# A nanobody against a Botrytis CFEM protein

Our target is a CFEM domain-containing extracellular membrane protein from the fungus Botrytis, or possibly one domain of it. The site combines loops carrying histidine, tryptophan and proline with strands carrying tyrosine and charged side chains, bordered by helices.

The target sequence: MKFIYFGFLLAATTAYACGDNAYRCKNPDKSVDEMWQVTHKICNNLQEDDCYCSHWAEYYCDPYGGNIGKFKQQCEDEGENWYWSEC

The starting nanobody, our binder: QVQLQESGGGLVQAGGSLRLSCAASGNNFIVVLMGWYRQAPGKERELVASIYDNGYANYADSVKGRFTISRDNAKNTVYLQMNSLKPEDTAVYYCAAELIQYVGGRARPYDEYAYWGQGTQVTVSS

Numbering runs sequentially along each chain and follows no antibody scheme. Every structure and outcome here is computed, with designs judged at their predicted interface, and nothing is measured.

At the start, the binder's framework residues Tyr37 and Leu47 meet the target's His55, while its CDR3 loop runs from the target's Trp56 across Tyr83 to Glu76. We compare each mutant with the parent sequence, meaning the best design up to that point.

## Contacts from the three CDR loops

We begin with the binder's Asn58 to Thr, Ile100 to Arg and Tyr102 to Gln, a mutant that underperforms badly in silico. In the parent, Asn58 touches the target's Ala57, Ile100 lies against its Pro28 and Tyr83, and Tyr102 hydrogen-bonds to its Asn81. The mutant cannot be placed reliably on the target, so its contacts are unknown, though arginine seems a poor match for two rings.

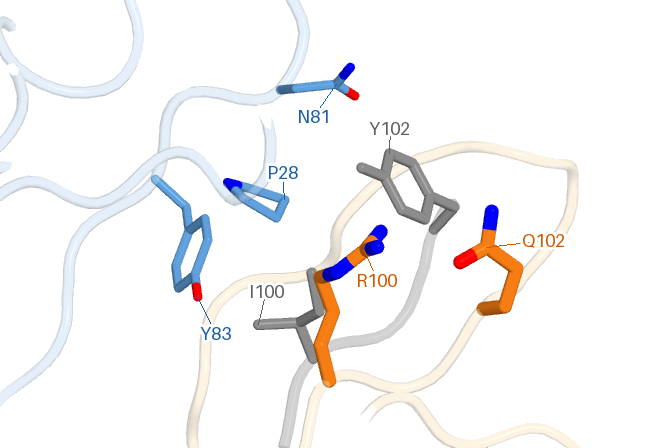
Ile100 to Arg and Tyr102 to Gln near the target's Pro28, Asn81 and Tyr83, with old side chains gray, new ones orange and target residues blue. Only one of the repeated predictions is pictured each time, with dashes for its possible hydrogen bonds; the discussion ignores those that don't recur across predictions.

Next, Tyr52 to Asp, Ala96 to Leu and Glu112 to Ile underperform by a wide margin. The binder's Tyr52, in CDR2, hydrogen-bonds to the target's Lys26 and Glu58 and covers its Val32 and Met35; the other two positions only graze the target. No dependable pose emerges, perhaps because aspartate gives up the ring and brings negative charge toward Glu58.

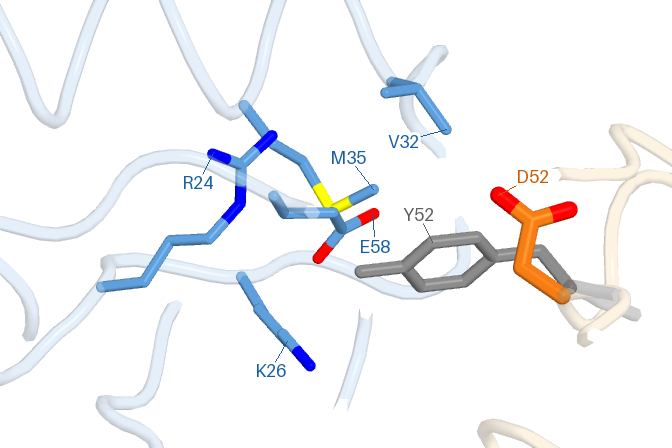
Tyr52 to Asp, overlaid on the parent's pose, with the target's Lys26, Val32, Met35 and Glu58.

With Leu33 to Pro and Ile100 to Arg, the mutant falls far below the parent. The binder's Leu33, in CDR1, normally rests against the target's Trp56. Both changes disturb hydrophobic contacts, and proline also constrains the backbone, which may explain the uncertain placement.

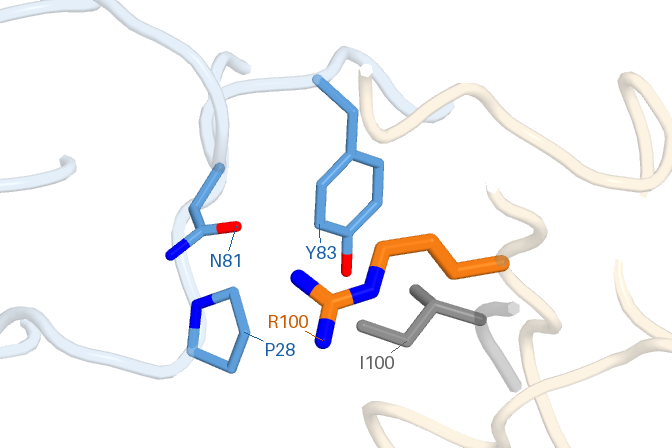
Ile100 to Arg beside the target's Pro28, Asn81 and Tyr83.

Leu33 to Thr with Arg106 to Gln also underperforms heavily. The binder's Arg106, in CDR3, hydrogen-bonds to the backbone of the target's Glu76 and Gly79. The pose is unresolved; glutamine may be too short for those bonds, and threonine offers the target's Trp56 less hydrophobic surface.

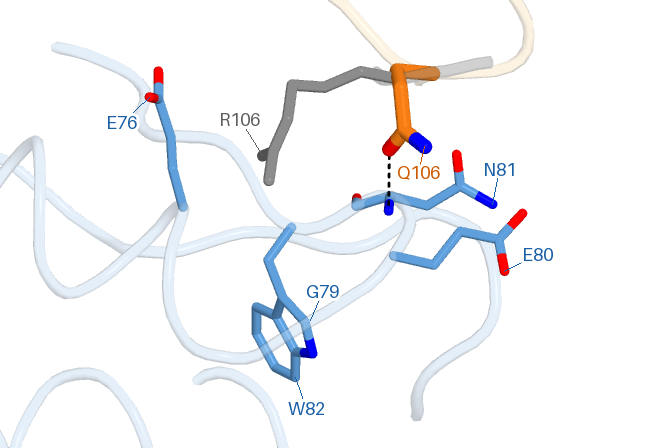
Arg106 to Gln near the target's Glu76, Gly79 and Glu80.

Tyr52 to Phe and Ala114 to Ser bring another large drop in silico. Phenylalanine lacks the hydroxyl that can bond to the target's Lys26 and Glu58, while the binder's Ala114 only brushes the target's Trp56. The hydroxyl is a plausible suspect, but we have no trustworthy pose to check.

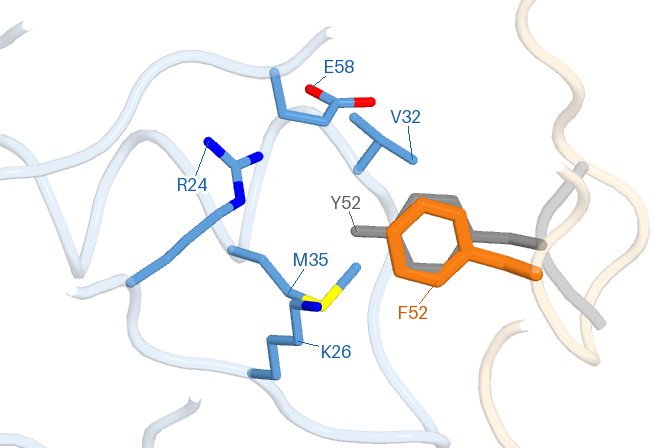
Tyr52 to Phe among the target's Lys26, Val32, Met35 and Glu58.

## CDR3 along the target's strands

The mutant with Ile100 to Val, Pro109 to Glu and Glu112 to Tyr underperforms severely. The binder's Ile100 and Pro109 both lean on the target's Tyr83, and Glu112 skims its Glu86. Trading rigid proline for a flexible, charged residue could loosen CDR3, although the unsettled model cannot separate the changes.

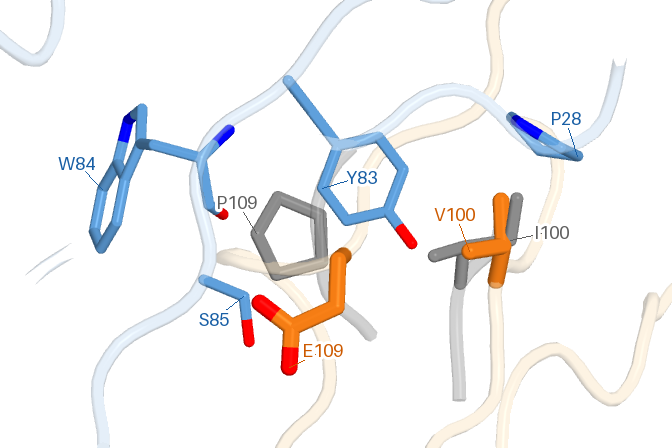
Pro109 to Glu and Ile100 to Val around the target's Pro28, Tyr83 and Trp84.

Glu98 to Arg with Glu112 to Gln leaves us far behind the parent. The binder's Glu98 forms a salt bridge with the target's Lys26 and a hydrogen bond with its Ser85. Arginine would turn that attraction to lysine into repulsion, a likely reason why no clear complex appears.

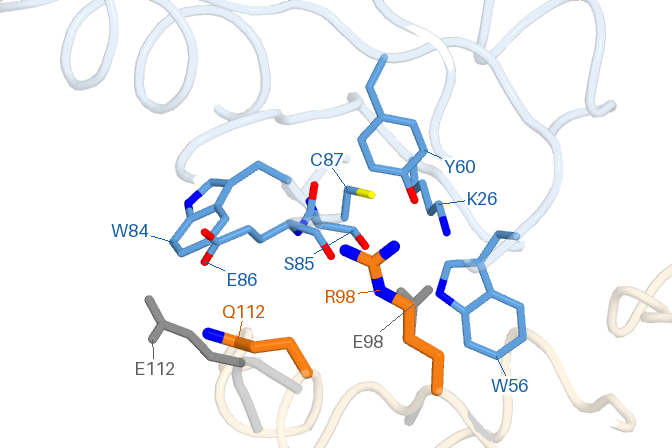
Glu98 to Arg and Glu112 to Gln, overlaid on the parent's pose, near the target's Lys26, Ser85 and Glu86.

## Around the target's Trp56

Leu33 to Ala and Asn58 to Leu underperform sharply. The original binder residues touch the target's Trp56 and Ala57, respectively. The mutant's position is uncertain, but alanine would probably leave a gap beside the tryptophan.

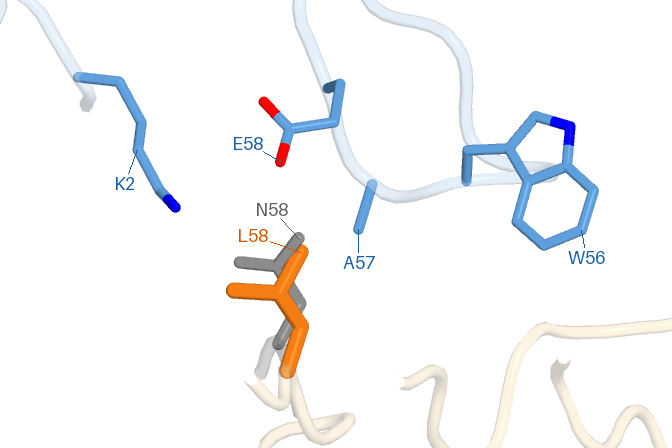
Asn58 to Leu beside the target's Trp56, Ala57 and Glu58.

For Leu33 to Trp, Ala96 to Trp and Arg106 to Asn, the computed decline is again large. Two bulky binder rings may crowd the target's Trp56, and asparagine may fall short of the backbone at its Glu76 and Gly79. Without a credible pose, both remain inferences.

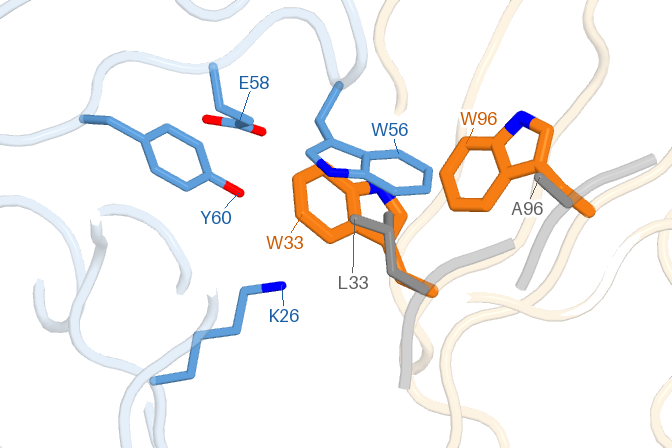
Leu33 to Trp and Ala96 to Trp near the target's Lys26 and Trp56.

Leu33 to Lys, Met34 to Tyr and Pro109 to Ser underperform too, though less drastically. In the parent, Leu33 contacts the target's Trp56, Met34 grazes it, and Pro109 meets its Tyr83. Placement is again unreliable, possibly because lysine brings positive charge near the target's Lys26.

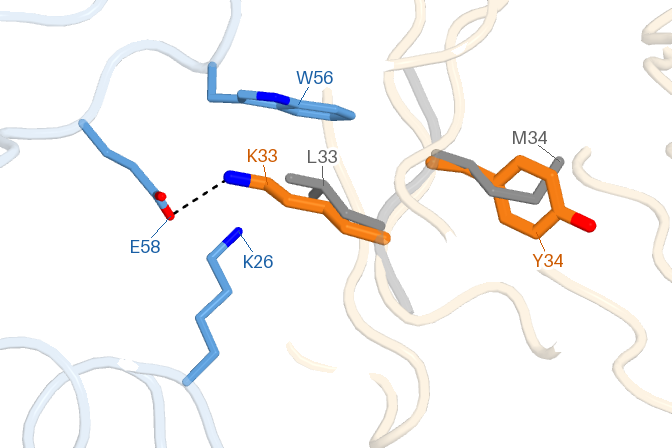
Leu33 to Lys and Met34 to Tyr with the target's Lys26, Trp56 and Glu58.

## The target's Pro28 and Tyr83

Ile100 to Tyr, Pro109 to Gln and Tyr113 to Asp give a mutant that plainly underperforms. The binder's Tyr113 has no consistent partner, but the other changes both alter contacts with the target's Tyr83. The pose stays undetermined; tyrosine may be too large for the isoleucine's space.

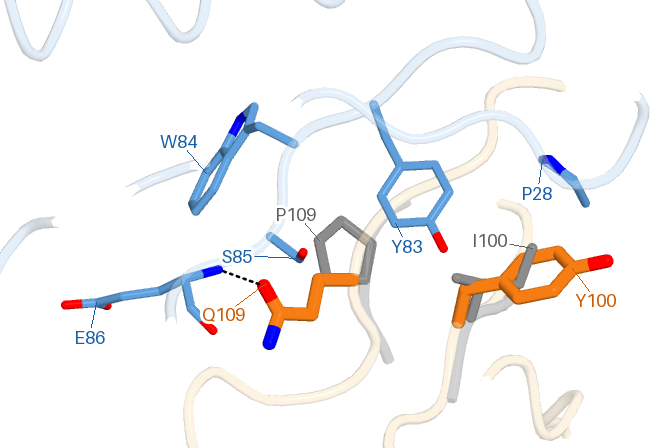
Pro109 to Gln and Ile100 to Tyr near the target's Pro28, Tyr83 and Trp84.

Pairing Ile100 to Arg with Pro109 to Gln puts the mutant far below the parent in silico. Both nonpolar binder residues against the target's Tyr83 become long and polar, and no stable placement is found. Arg100 keeps appearing in poor mutants, though never alone.

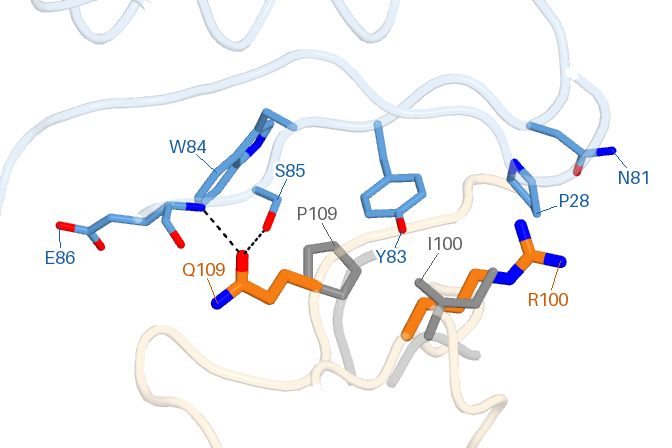
Ile100 to Arg and Pro109 to Gln around the target's Pro28 and Tyr83.

Asp53 to Asn with Ala107 to Leu outperforms the parent. In CDR2, Asp53 only brushes the target's Pro28, whereas Asn53 sits against it and hydrogen-bonds to its backbone, as an amide donor can. In CDR3, Leu107 keeps alanine's backbone bond to the target's Glu80 and contact with Asn81, and also reaches Pro28 and Tyr83.

The binder's Arg108 gains a salt bridge with the target's Glu76, while Arg106 loses side contact with Glu80. Either change could drive the improvement, and both enter the new parent sequence.

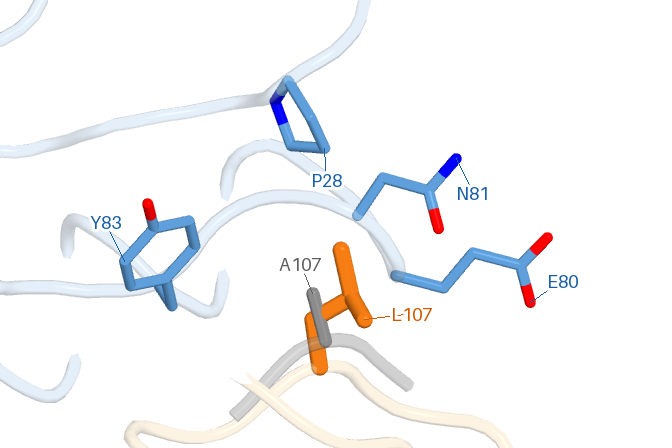
Ala107 to Leu among the target's Pro28, Glu80, Asn81 and Tyr83.

On that background, Leu33 to Ile, Met34 to Ser and Ile100 to Val outperform the parent in silico. The binder's Ile33 still rests on the target's Trp56, Ser34 still only grazes it, and Val100 keeps the target's Tyr83 but lets go of Pro28.

Elsewhere, the binder's Val32 gains contact with Tyr83, its Glu98 hydrogen-bonds to that tyrosine, and its Tyr102 settles against the target's Asn81. Its Tyr52 loses the bond to Lys26, and its Pro109 leaves the target's Trp84. The benefit may come from this repacking, and all three changes carry forward. Val100 also appeared in a poor mutant, so context matters.

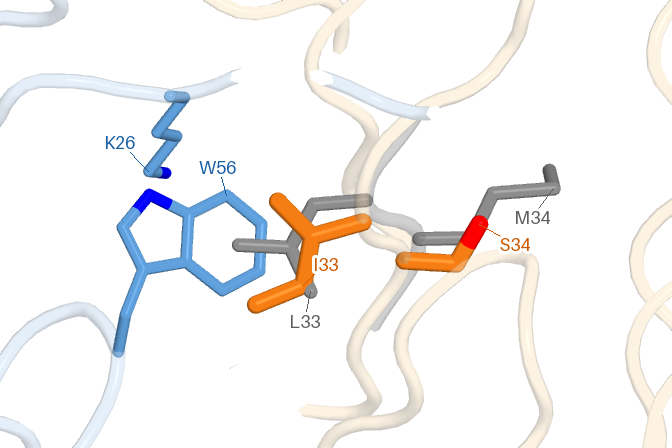
Leu33 to Ile and Met34 to Ser near the target's Lys26 and Trp56.

## The edges of the interface

Asn58 to Arg, Val100 to Tyr and Glu112 to Asp underperform this parent by a wide margin. The binder's Asn58 now only skims the target's Trp56 and Ala57, and Glu112 has no regular partner. The pose becomes uncertain, perhaps because tyrosine overfills valine's place against the target's Tyr83.

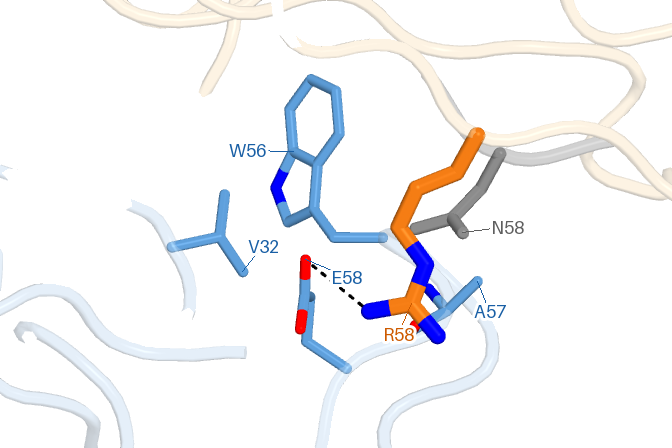
Asn58 to Arg near the target's Val32, Trp56, Ala57 and Glu58.

Asn58 to Arg and Glu112 to Asp, this time with Ala114 to Ile, underperform more moderately. The binder's Arg58 reaches the target's Glu58, Ile114 makes fuller contact with its His55, and Asp112 stays unengaged. The binder's Glu98 also gains a bond to the target's Trp56, so the contacts do not explain the decline. A pose does survive with Val100 retained, which casts suspicion on Tyr100.

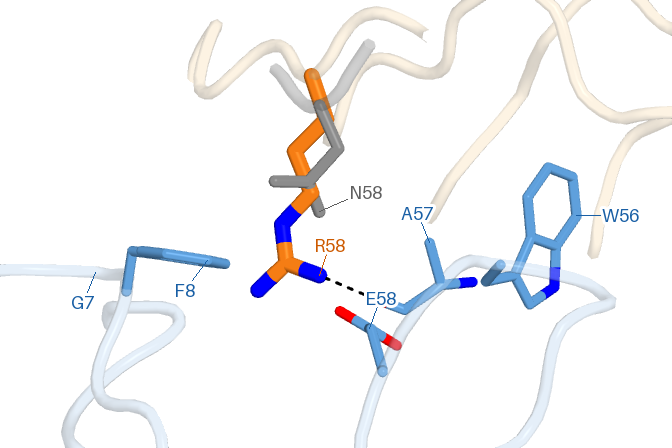
Asn58 to Arg beside the target's Trp56, Ala57 and Glu58.

With Gly35 to Asp and Leu107 to Met, the mutant underperforms steeply in silico. The binder's Gly35 lies just within reach of the target's Trp56, where a charged side chain may not fit. Methionine may also cover the target's Pro28 and Asn81 less well than leucine, but the model offers no firm placement.

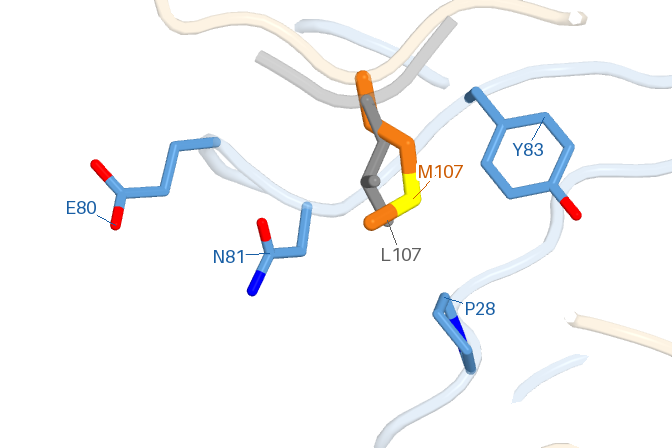
Leu107 to Met with the target's Pro28, Glu80, Asn81 and Tyr83.

Ala57 to Thr, Asn58 to Arg and Ala114 to Ile clearly underperform. The binder's position 57 stays disengaged, and Ile114 lies against the target's His55 and Trp56. Arg58 forms a salt bridge with the target's Glu58 but also approaches its Arg24, and that repulsion may offset the gain.

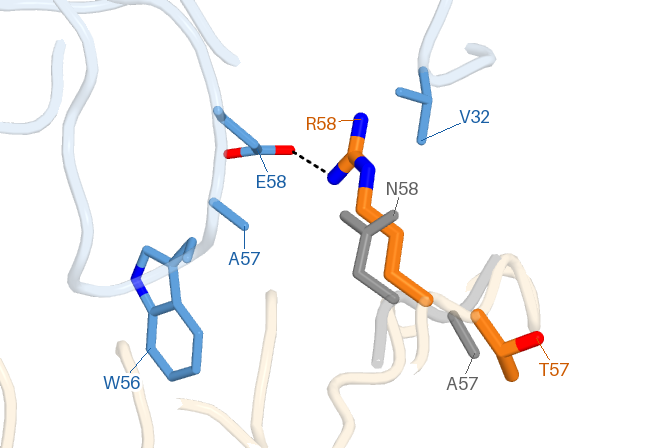
Asn58 to Arg and Ala57 to Thr near the target's Val32, Trp56, Ala57 and Glu58.

## What the target asks of a binder

The best design carries Leu33 to Ile, Met34 to Ser, Asp53 to Asn, Ile100 to Val and Ala107 to Leu. It far outperforms the start in silico, with moderate confidence in its predicted interface.

Its sequence: QVQLQESGGGLVQAGGSLRLSCAASGNNFIVVISGWYRQAPGKERELVASIYNNGYANYADSVKGRFTISRDNAKNTVYLQMNSLKPEDTAVYYCAAELVQYVGGRLRPYDEYAYWGQGTQVTVSS

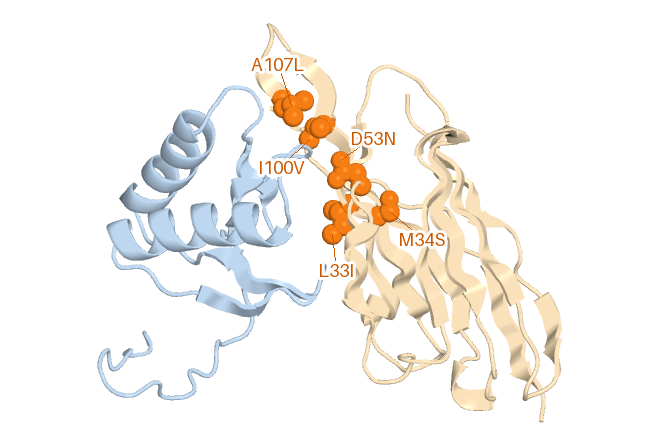
The final complex, with the target pale blue, the binder pale orange and side chains that differ from the start as orange spheres.

No change is tested alone, so these lessons are tentative. The predictions favor branched hydrophobic binder residues: Ile33 against the target's Trp56, Val100 against its Tyr83, and Leu107 against its Pro28 and Asn81. The framework's Tyr37, Leu47 and Trp116 cover the target's His55 to Ala57.

For polar contacts, they favor the binder's Tyr52 at the target's Glu58, Asn53 at the Pro28 backbone, Glu98 at Lys26, Tyr83 and Ser85, Tyr102 at Asn81, and Arg106 and Arg108 around Glu76. They argue against bulky or charged residues at binder positions 33 and 100, charge reversal at 98, arginine at 58, and replacing Tyr52, Arg106 or Pro109.